The chemical problem at this site on the bacterial PTS fructose transporter subunit IIA is how to cover a stretch of leucine, isoleucine and alanine while also accommodating the arginines, lysine and polar groups around it. Burying hydrocarbon is favorable, but polar groups stripped of water need new partners.

Target sequence: MGGSSVSLAGLLKPGMVNLGLKASSRDGILKELVSLAPLGEKAQHILLVNLRQREELGSTGIGRGVAIPHCRSLMLNSLTLIAGRSKAGVDFGSIDKKPARLFLLIIAPPHDPKNIYLITLGRIAQLAKDLAPNDPLYTADTPAEFIARLAELEKAL

Starting design, a 90-residue minibinder: SKLELAKKVDKIADKALELKKKYGLTSKEFINLFWKEFKKFLREEGFDPEYVDEKKNIALKYVGNSDFDYFILKFIVKSFAIDFLERYVF

Modelled complex:
């Protein structure tokens, strides 16, 4: 664990980034993010149910404009990262009462003996700790630029 | 119920954050306090707290000596605790 790491940028492909999320509700954001998962429509629906159930146990809005929706799901057999951005921001039930504009969705398989899920959640929290409100993640024009900026932020950890 | 257990976890986190603020605890001291109370909660509910220290050690590693705001600290401990409940309790 000490020397082992999961590359957030390495998990993220351009097709898994939506820089123009349009929904105005938490559930709508989850639906838009899930639509990018590499799954058929029925499996996406099951994944969405898994995310709703997890969100009901406690909001995943971490404050400071960021939400990290997450769950384990049988629908995927490897750790999956999906990213999105909403210009207007959406109420995600964050404890600081501020809307979330940046979304990092993490889905992990149920079998995870090396705790990759929790390690990845920890890395995202560490990255979010000092994320400036005007970071280039909020203004990147393309998924490739977004992913490149995420890689820069991760490297500085 | 699942929701009732999750709300209890939330209350444990909020109390630990209150004590962190009141006594100037470090992020590491907060993590240790939360996990001590979470293990006590698990035992009171009749669950074996096996593997809980593994999750705590992951959380301790990521906070290091850093000064995290308490929204992020609450996210870390709650996400880890809910994952434990979903895997071993629910």
């Amino acid at each position: 664990m000490g020397g082992s790491s999961v590359s957030l940028a390495g998990l993220l492909k351009p097709g898994m980034v939506n820089l123009g999320l349009k929904a105005s509700s938490r559930d709508g954001i989850l639906k838009e993010l899930v639509s990018l998962a590499p799954l058929g429509e029925k499996a996406q629906h099951i994944l969405l149910v898994n995310l709703r159930q997890r969100e009901e146990l406690g909001s995943t809005g971490i404050g400071r404009g960021v939400a990290i929706p997450h769950c384990r799901s049988l629908m995927l057999n490897s750790l999956t990262l999906i990213a999105g951005r909403s210009k207007a921001g959406v109420d995600f039930g964050s404890i600081d009462k501020k809307p979330a504009r940046l979304f990092l969705l993490i889905i992990a398989p149920p079998h995870d003996p090396k705790n990759i899920y929790l390690i990845t959640l920890g890395r995202i929290a560490q990255l979010a700790k000092d994320l400036a409100p005007n970071d280039p993640l909020y203004t990147a024009d393309t998924p490739a630029e977004f992913i490149a900026r995420l890689a820069e932020l991760e490297k500085a950890l | 119920s699942k929701l009732e257990l999750a709300k209890k976890v939330d209350k444990i986190a909020d109390k630990a954050l209150e004590l962190k603020k009141k006594y100037g605890l470090t992020s590491k001291e907060f993590i240790n306090l939360f996990w001590k109370e979470f293990k006590k909660f698990l035992r009171e509910e009749g669950f074996d707290p096996e593997y809980v220290d593994e999750k705590k050690n992951i959380a301790l590693k990521y906070v290091g000596n850093s000064d995290f705001d308490y929204f992020i600290l609450k996210f870390i401990v709650k996400s880890f605790a809910i994952d434990f409940l979903e895997r071993y309790v629910f």

All structures and binding effects here are predicted by computation, and none has been measured.

The binder's helix 4 lays Ile72, Phe75, Ile76 and Phe80 against the target's nonpolar side chains, while helix 3 and the connecting loop follow the target from Asn115 to Lys129. Each mutant is made from the best design so far and compared with it, and its replacements, always in the binder, are kept only if the prediction improves.

## Mutant 1: Phe71Val

Phe71, in helix 4, rests against target Ile95 and Asp96. The computed call on Phe71Val: no difference. Valine keeps Ile95 and trades Asp96 for target Ile62, which suggests that this position does not need an aromatic ring.

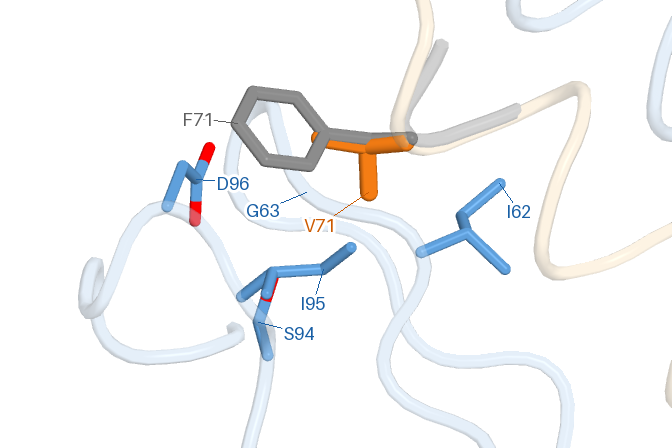
Phe71Val near target Ile62, Ile95 and Asp96, with the old side chain in gray, the new one in orange and target residues in blue. Each close-up shows one of several predicted models, with close polar atoms joined by dashes; the discussion ignores those that don't recur across predictions.

## Mutant 2: Ile58Lys and Tyr62Trp

In helix 3, Ile58 contacts target Asn115 and Leu118, while Tyr62 covers target Ile119, Gly122 and Arg123 and hydrogen-bonds to the Ile119 backbone. This variant is predicted to bind the target worse.

Lys58 only grazes the target, Trp62 loses Ile119, and binder Glu54 and Lys55 lose their hydrogen bonds to Asn115. Either a charge in a nonpolar spot or a bulkier ring could be unsettling the helix.

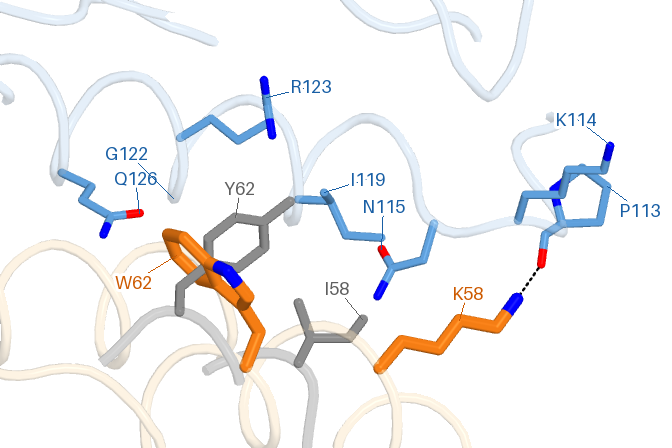
Ile58Lys and Tyr62Trp with target Lys114, Asn115, Ile119, Gly122 and Arg123.

## Mutant 3: Asp83Tyr and Glu86Met

In helix 4, Asp83 forms a salt bridge with target Arg72 and touches Tyr117 and Leu118, while Glu86 lies against target Leu57. Under these replacements, the modelled interface becomes neither stronger nor weaker.

Tyr83 meets target Arg72, Ala108 and Tyr117 and hydrogen-bonds to the Pro109 backbone, and the backbone of Met86 bonds to Arg72. These gains may offset the lost salt bridge.

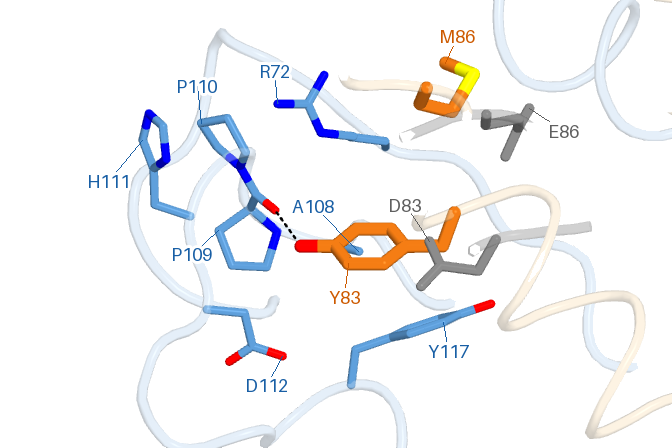
Asp83Tyr and Glu86Met with target Arg72, Ala108, Pro109 and Tyr117.

## Mutant 4: Asp67Glu

Asp67, in the loop before helix 4, makes only glancing contact with target Lys129. For this binder, Asp67Glu is predicted to help binding, and it is carried forward.

Glutamate has the same charge on a longer arm, yet it too hardly reaches Lys129. Elsewhere, binder Phe71 picks up target Gly63 and Arg64, and binder Tyr62 loses its hydrogen bond to target Ile119. The loop may settle differently, but the contacts offer no clear explanation.

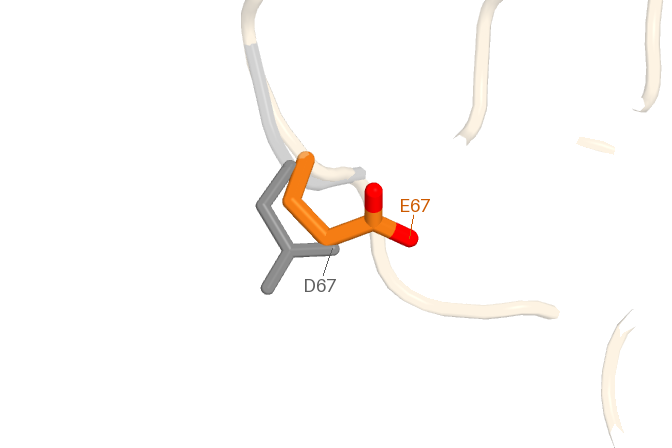
Asp67Glu, with no target residue near enough to be drawn.

## Mutant 5: Ser27Thr

Ser27 sits in helix 2 and has no lasting contact with the target. If I had to sum up the prediction for Ser27Thr in a word, it'd be neutral. Threonine makes no steady contact either, so its extra methyl group probably has nothing to offer the interface.

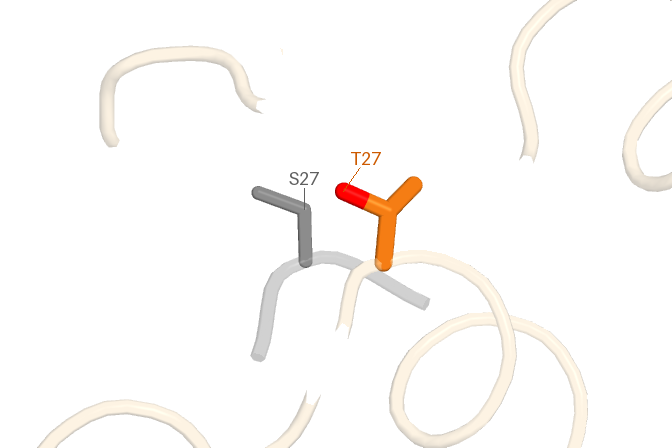
Ser27Thr, with no target residue in drawing range.

## Mutant 6: Asp69Glu and Ile82Thr

The loop's Asp69 pairs with target Arg64, and Ile82 in helix 4 leans on target Arg54 and Leu57. This mutant's predicted classification is affinity-neutral. Glu69 keeps the salt bridge and Thr82 keeps both neighbors, so the new residues seem to do the same jobs as the old.

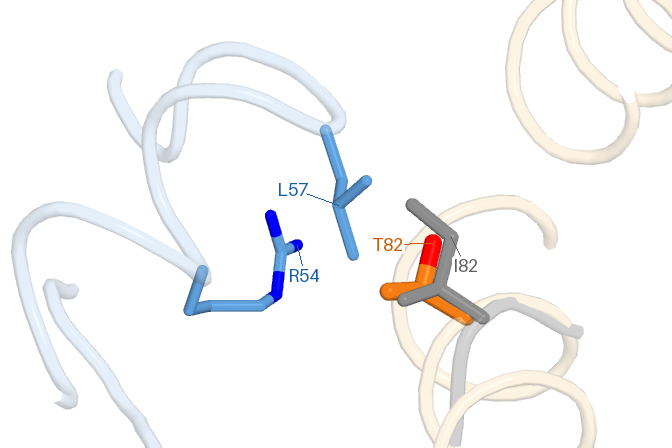
Ile82Thr beside target Arg54 and Leu57.

## Mutant 7: Lys74Arg

Lys74, in helix 4, lies against target Ile95. The predicted call on Lys74Arg: no difference. Arginine touches the same residue. An isoleucine side chain offers a guanidinium group no hydrogen bonds, so the contact probably uses the hydrocarbon stem that lysine and arginine share.

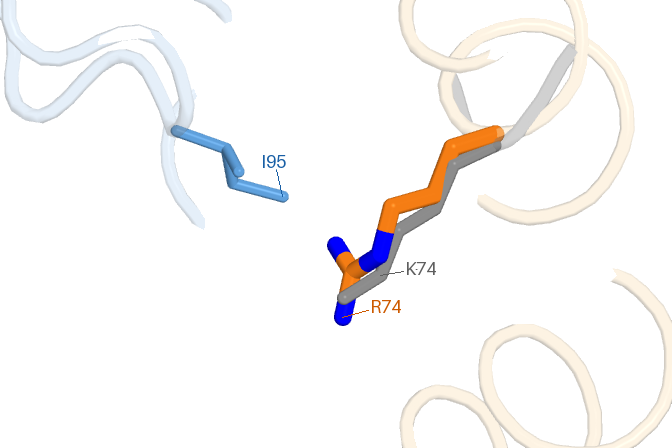
Lys74Arg beside target Ile95.

## Mutant 8: Lys78Glu and Glu86Pro

Both positions are in helix 4, where Lys78 brushes target Leu57 and Gly58, and Glu86 at this stage just reaches target Arg54 and Leu57. This variant is predicted to bind the target far worse.

The binder shifts on the target. Glu78 gains a salt bridge with target Arg54 and hydrogen bonds to His70 and Tyr117, and the Pro86 backbone bonds to target Arg72. Meanwhile, binder Asp69 surrenders target Arg64 to binder Glu67.

The reversed charge may pull the helix out of place, or proline, which lacks a backbone NH, may distort it. Either way, attractive new contacts do not guarantee a better interface.

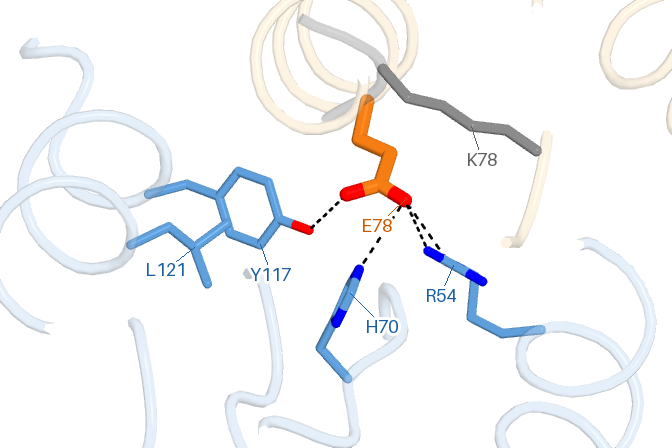
Lys78Glu with target Arg54, His70, Tyr117 and Leu121, the old binder overlaid on the new pose.

## Mutant 9: Ile72Leu

Binder Ile72, in helix 4, sits on target Ala125. Under Ile72Leu, the interface is expected to become neither stronger nor weaker. Leucine adds target Ile62, Ala128 and Lys129, but binder Ser66 and Phe71 lose contacts nearby. The packing appears to be redistributed with no net gain.

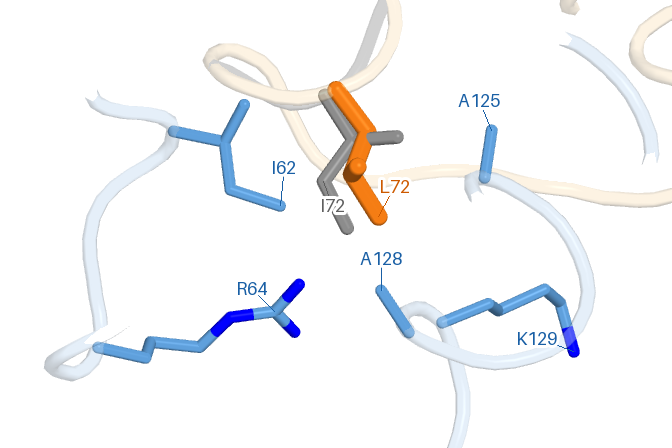
Ile72Leu among target Ile62, Arg64, Ala125, Ala128 and Lys129.

## Mutant 10: Lys55Tyr

Lys55, in helix 3, hydrogen-bonds to target Asn115 and touches Leu118. In the model, Lys55Tyr helps binding, and it joins Glu67 in the best design so far.

Tyrosine gives up the hydrogen bond and stays on Leu118. A broad ring plausibly covers a leucine better than a flexible, charged chain does, and an exposed hydrogen bond is often worth little because water competes for it.

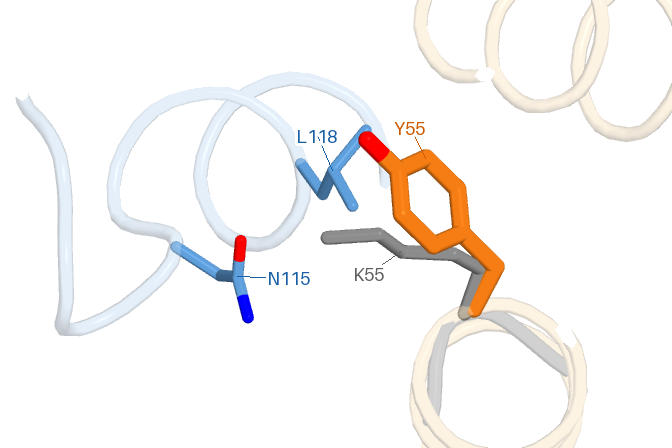
Lys55Tyr with target Asn115 and Leu118.

## Mutant 11: Tyr88His

Tyr88, late in helix 4, has no persistent partner on the target. In a word, the computed effect of Tyr88His is neutral. Histidine finds no partner either, which probably explains the result, although binder Arg87 gains a hydrogen bond to the backbone of target Asp112.

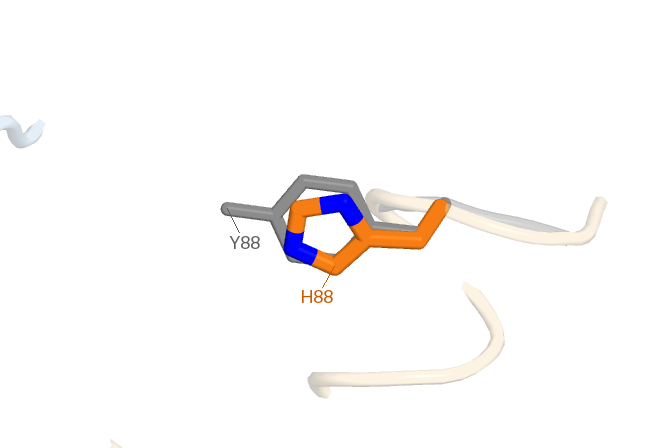
Tyr88His, with no target residue close enough to show.

## Mutant 12: Tyr62Thr and Phe71Ser

Tyr62 in helix 3 now spans target Ile119, Gly122, Arg123 and Gln126, with its backbone hydrogen-bonded to Gln126. Phe71 in helix 4 contacts target Ile95 and Asp96. The prediction classifies this mutant as affinity-enhancing, and both replacements are kept.

Thr62 retains Gly122 and the backbone bond, while Ser71 keeps Ile95 and adds a hydrogen bond to the backbone of target Ile62. Binder Ile58 also regains target Ile119. Smaller side chains may let the helices seat more comfortably, but neither replacement can be credited alone.

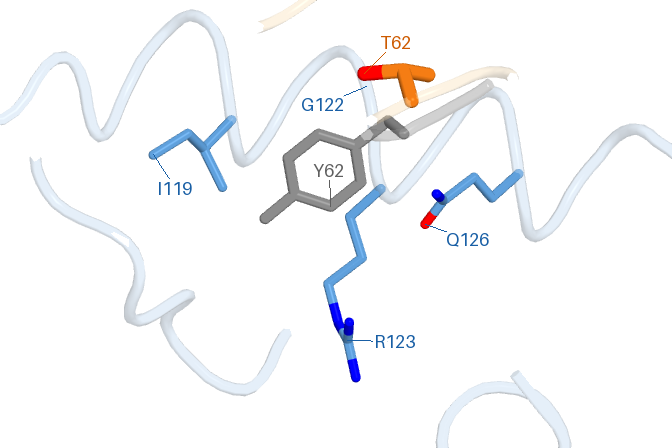
Tyr62Thr with target Ile119, Gly122, Arg123 and Gln126.

## Mutant 13: Asp69Pro and Phe90Trp

Asp69 makes the loop's salt bridge to target Arg64, and the binder's last residue, Phe90, skims target Leu57. The modelled call on this pair: no difference. Pro69 rests against Arg64 without pairing charges, and Trp90 settles on Leu57 as binder Glu86 leaves it. These may simply be even trades.

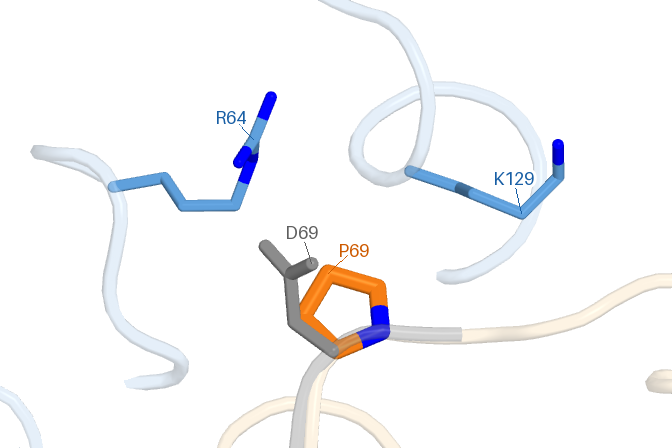
Asp69Pro with target Arg64 and Lys129.

## Mutant 14: Phe68Leu

Phe68, in the same loop, lies across target Gln126 and Lys129. The Phe68Leu variant is expected to bind the target worse. Leucine holds Lys129 but loses Gln126, and binder Ser66 and Ile72 lose target Lys129 and Ala128, respectively. Despite some new packing nearby, the smaller branched side chain seems unable to cover what the flat ring does.

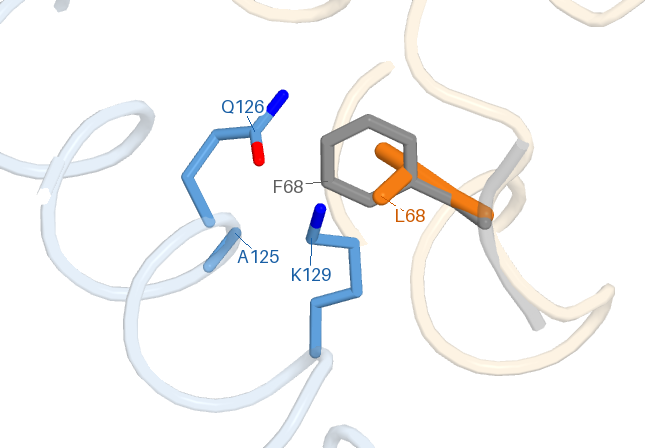
Phe68Leu against target Ala125, Gln126 and Lys129.

## Mutant 15: Lys2Phe

Lys2, in helix 1, is only just within reach of target Leu57. Under Lys2Phe, the predicted interface is neither stronger nor weaker. The ring makes fuller contact with Leu57, but binder Glu86 loses its own, so one covering group probably just substitutes for another.

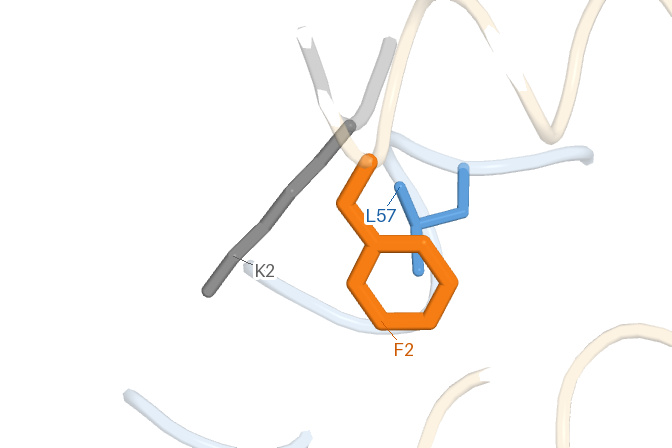
Lys2Phe beside target Leu57.

## Mutant 16: Asp69Pro

Here the loop's Asp69, the salt-bridge partner of target Arg64, is replaced on its own. For this binder, Asp69Pro is computed to be binding-neutral. Proline again lies against Arg64. With no Trp90 to compensate, this suggests that the salt bridge is dispensable, perhaps because proline's packing or rigidity is worth about as much.

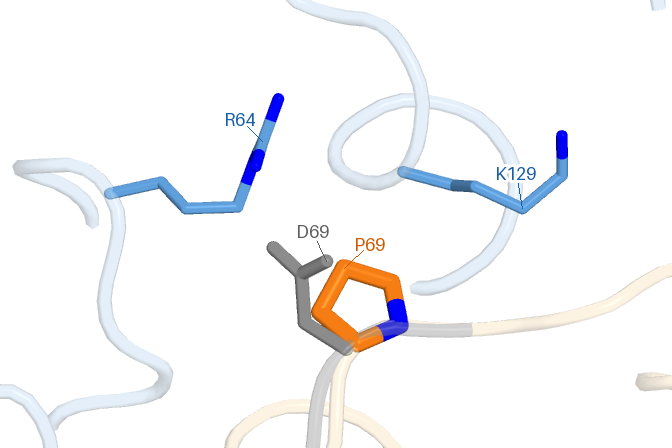
Asp69Pro near target Arg64 and Lys129.

## Mutant 17: Lys61Ala and Thr62Ile

In helix 3, Lys61 grazes target Gly3 and Gln126, while Thr62 sits on target Gly122 and bonds to Gln126 through its backbone. My one word for the predicted effect would be neutral.

Ala61 stays marginal, and binder Ile62 keeps both of threonine's interactions while also pressing on Gln126. The threonine hydroxyl therefore looks unnecessary, as one might expect when the hydrogen bond comes from the backbone.

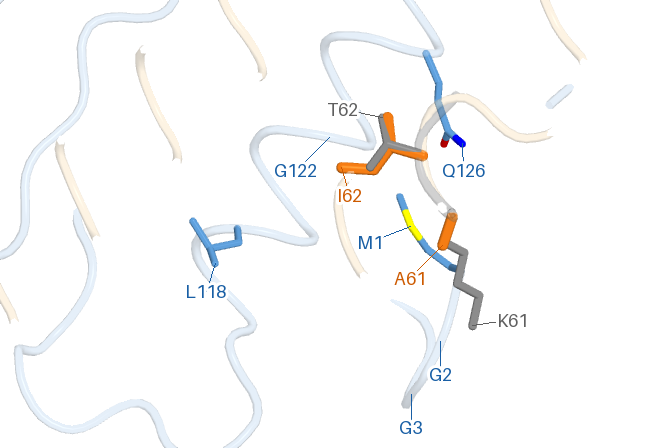
Lys61Ala and Thr62Ile with target Gly3, Leu118, Gly122 and Gln126.

## Mutant 18: Ile72Thr

Binder Ile72, in helix 4, now touches target Ala125 and Ala128. The computed classification for Ile72Thr is affinity-neutral. Threonine keeps Ala125, loses Ala128 and hydrogen-bonds to target Arg64, so a polar gain may balance a nonpolar loss.

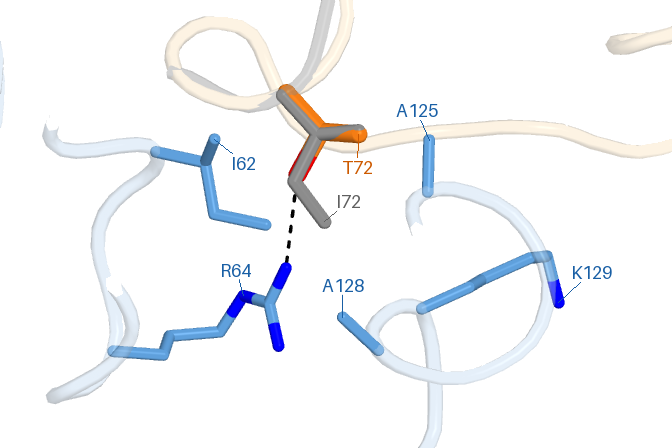
Ile72Thr among target Ile62, Arg64, Ala125, Ala128 and Lys129.

## What this target wants from a binder

The best design overall carries Lys55Tyr, Tyr62Thr, Asp67Glu and Phe71Ser. It is predicted to bind far better than the starting design, and its interface is modelled with confidence.

Final sequence: SKLELAKKVDKIADKALELKKKYGLTSKEFINLFWKEFKKFLREEGFDPEYVDEYKNIALKTVGNSEFDYSILKFIVKSFAIDFLERYVF

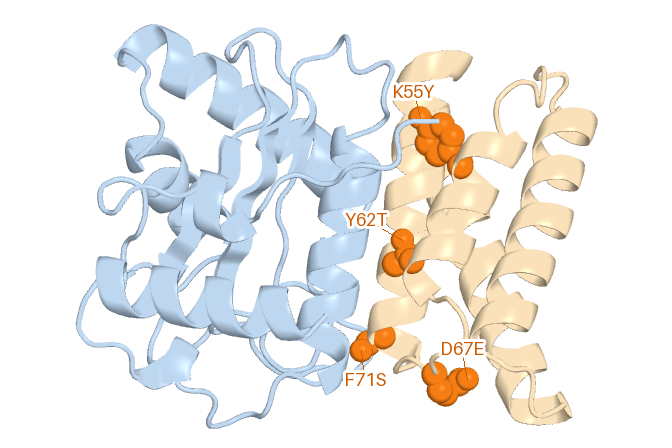
The whole final complex, with the target in pale blue, the binder in pale orange and the side chains that differ from the start as orange spheres.

The predictions favor a nonpolar face on helix 4, with Phe75 on target Thr60, Ile62, Ile68 and His70, Ile76 on target Ala125, and Phe80 on target Leu118. Beside them, binder Ser79 hydrogen-bonds to His70. None of these four is varied, so their importance is inferred from the structure.

Around that core, the predictions favor a binder with tyrosine at 55 against target Leu118, phenylalanine at 68 across target Gln126 and Lys129, and glutamate over aspartate at 67. They also prefer smaller side chains at 62 and 71, taken as a pair, with the serine at 71 reaching the target backbone. Binder positions 69, 72, 74, 82 and 83 tolerate the alternatives tried, and extra rings near target Leu57 bring no predicted gain.

The changes to avoid, on these predictions, are leucine at 68, lysine at 58 combined with tryptophan at 62, and above all glutamate at 78 combined with proline at 86.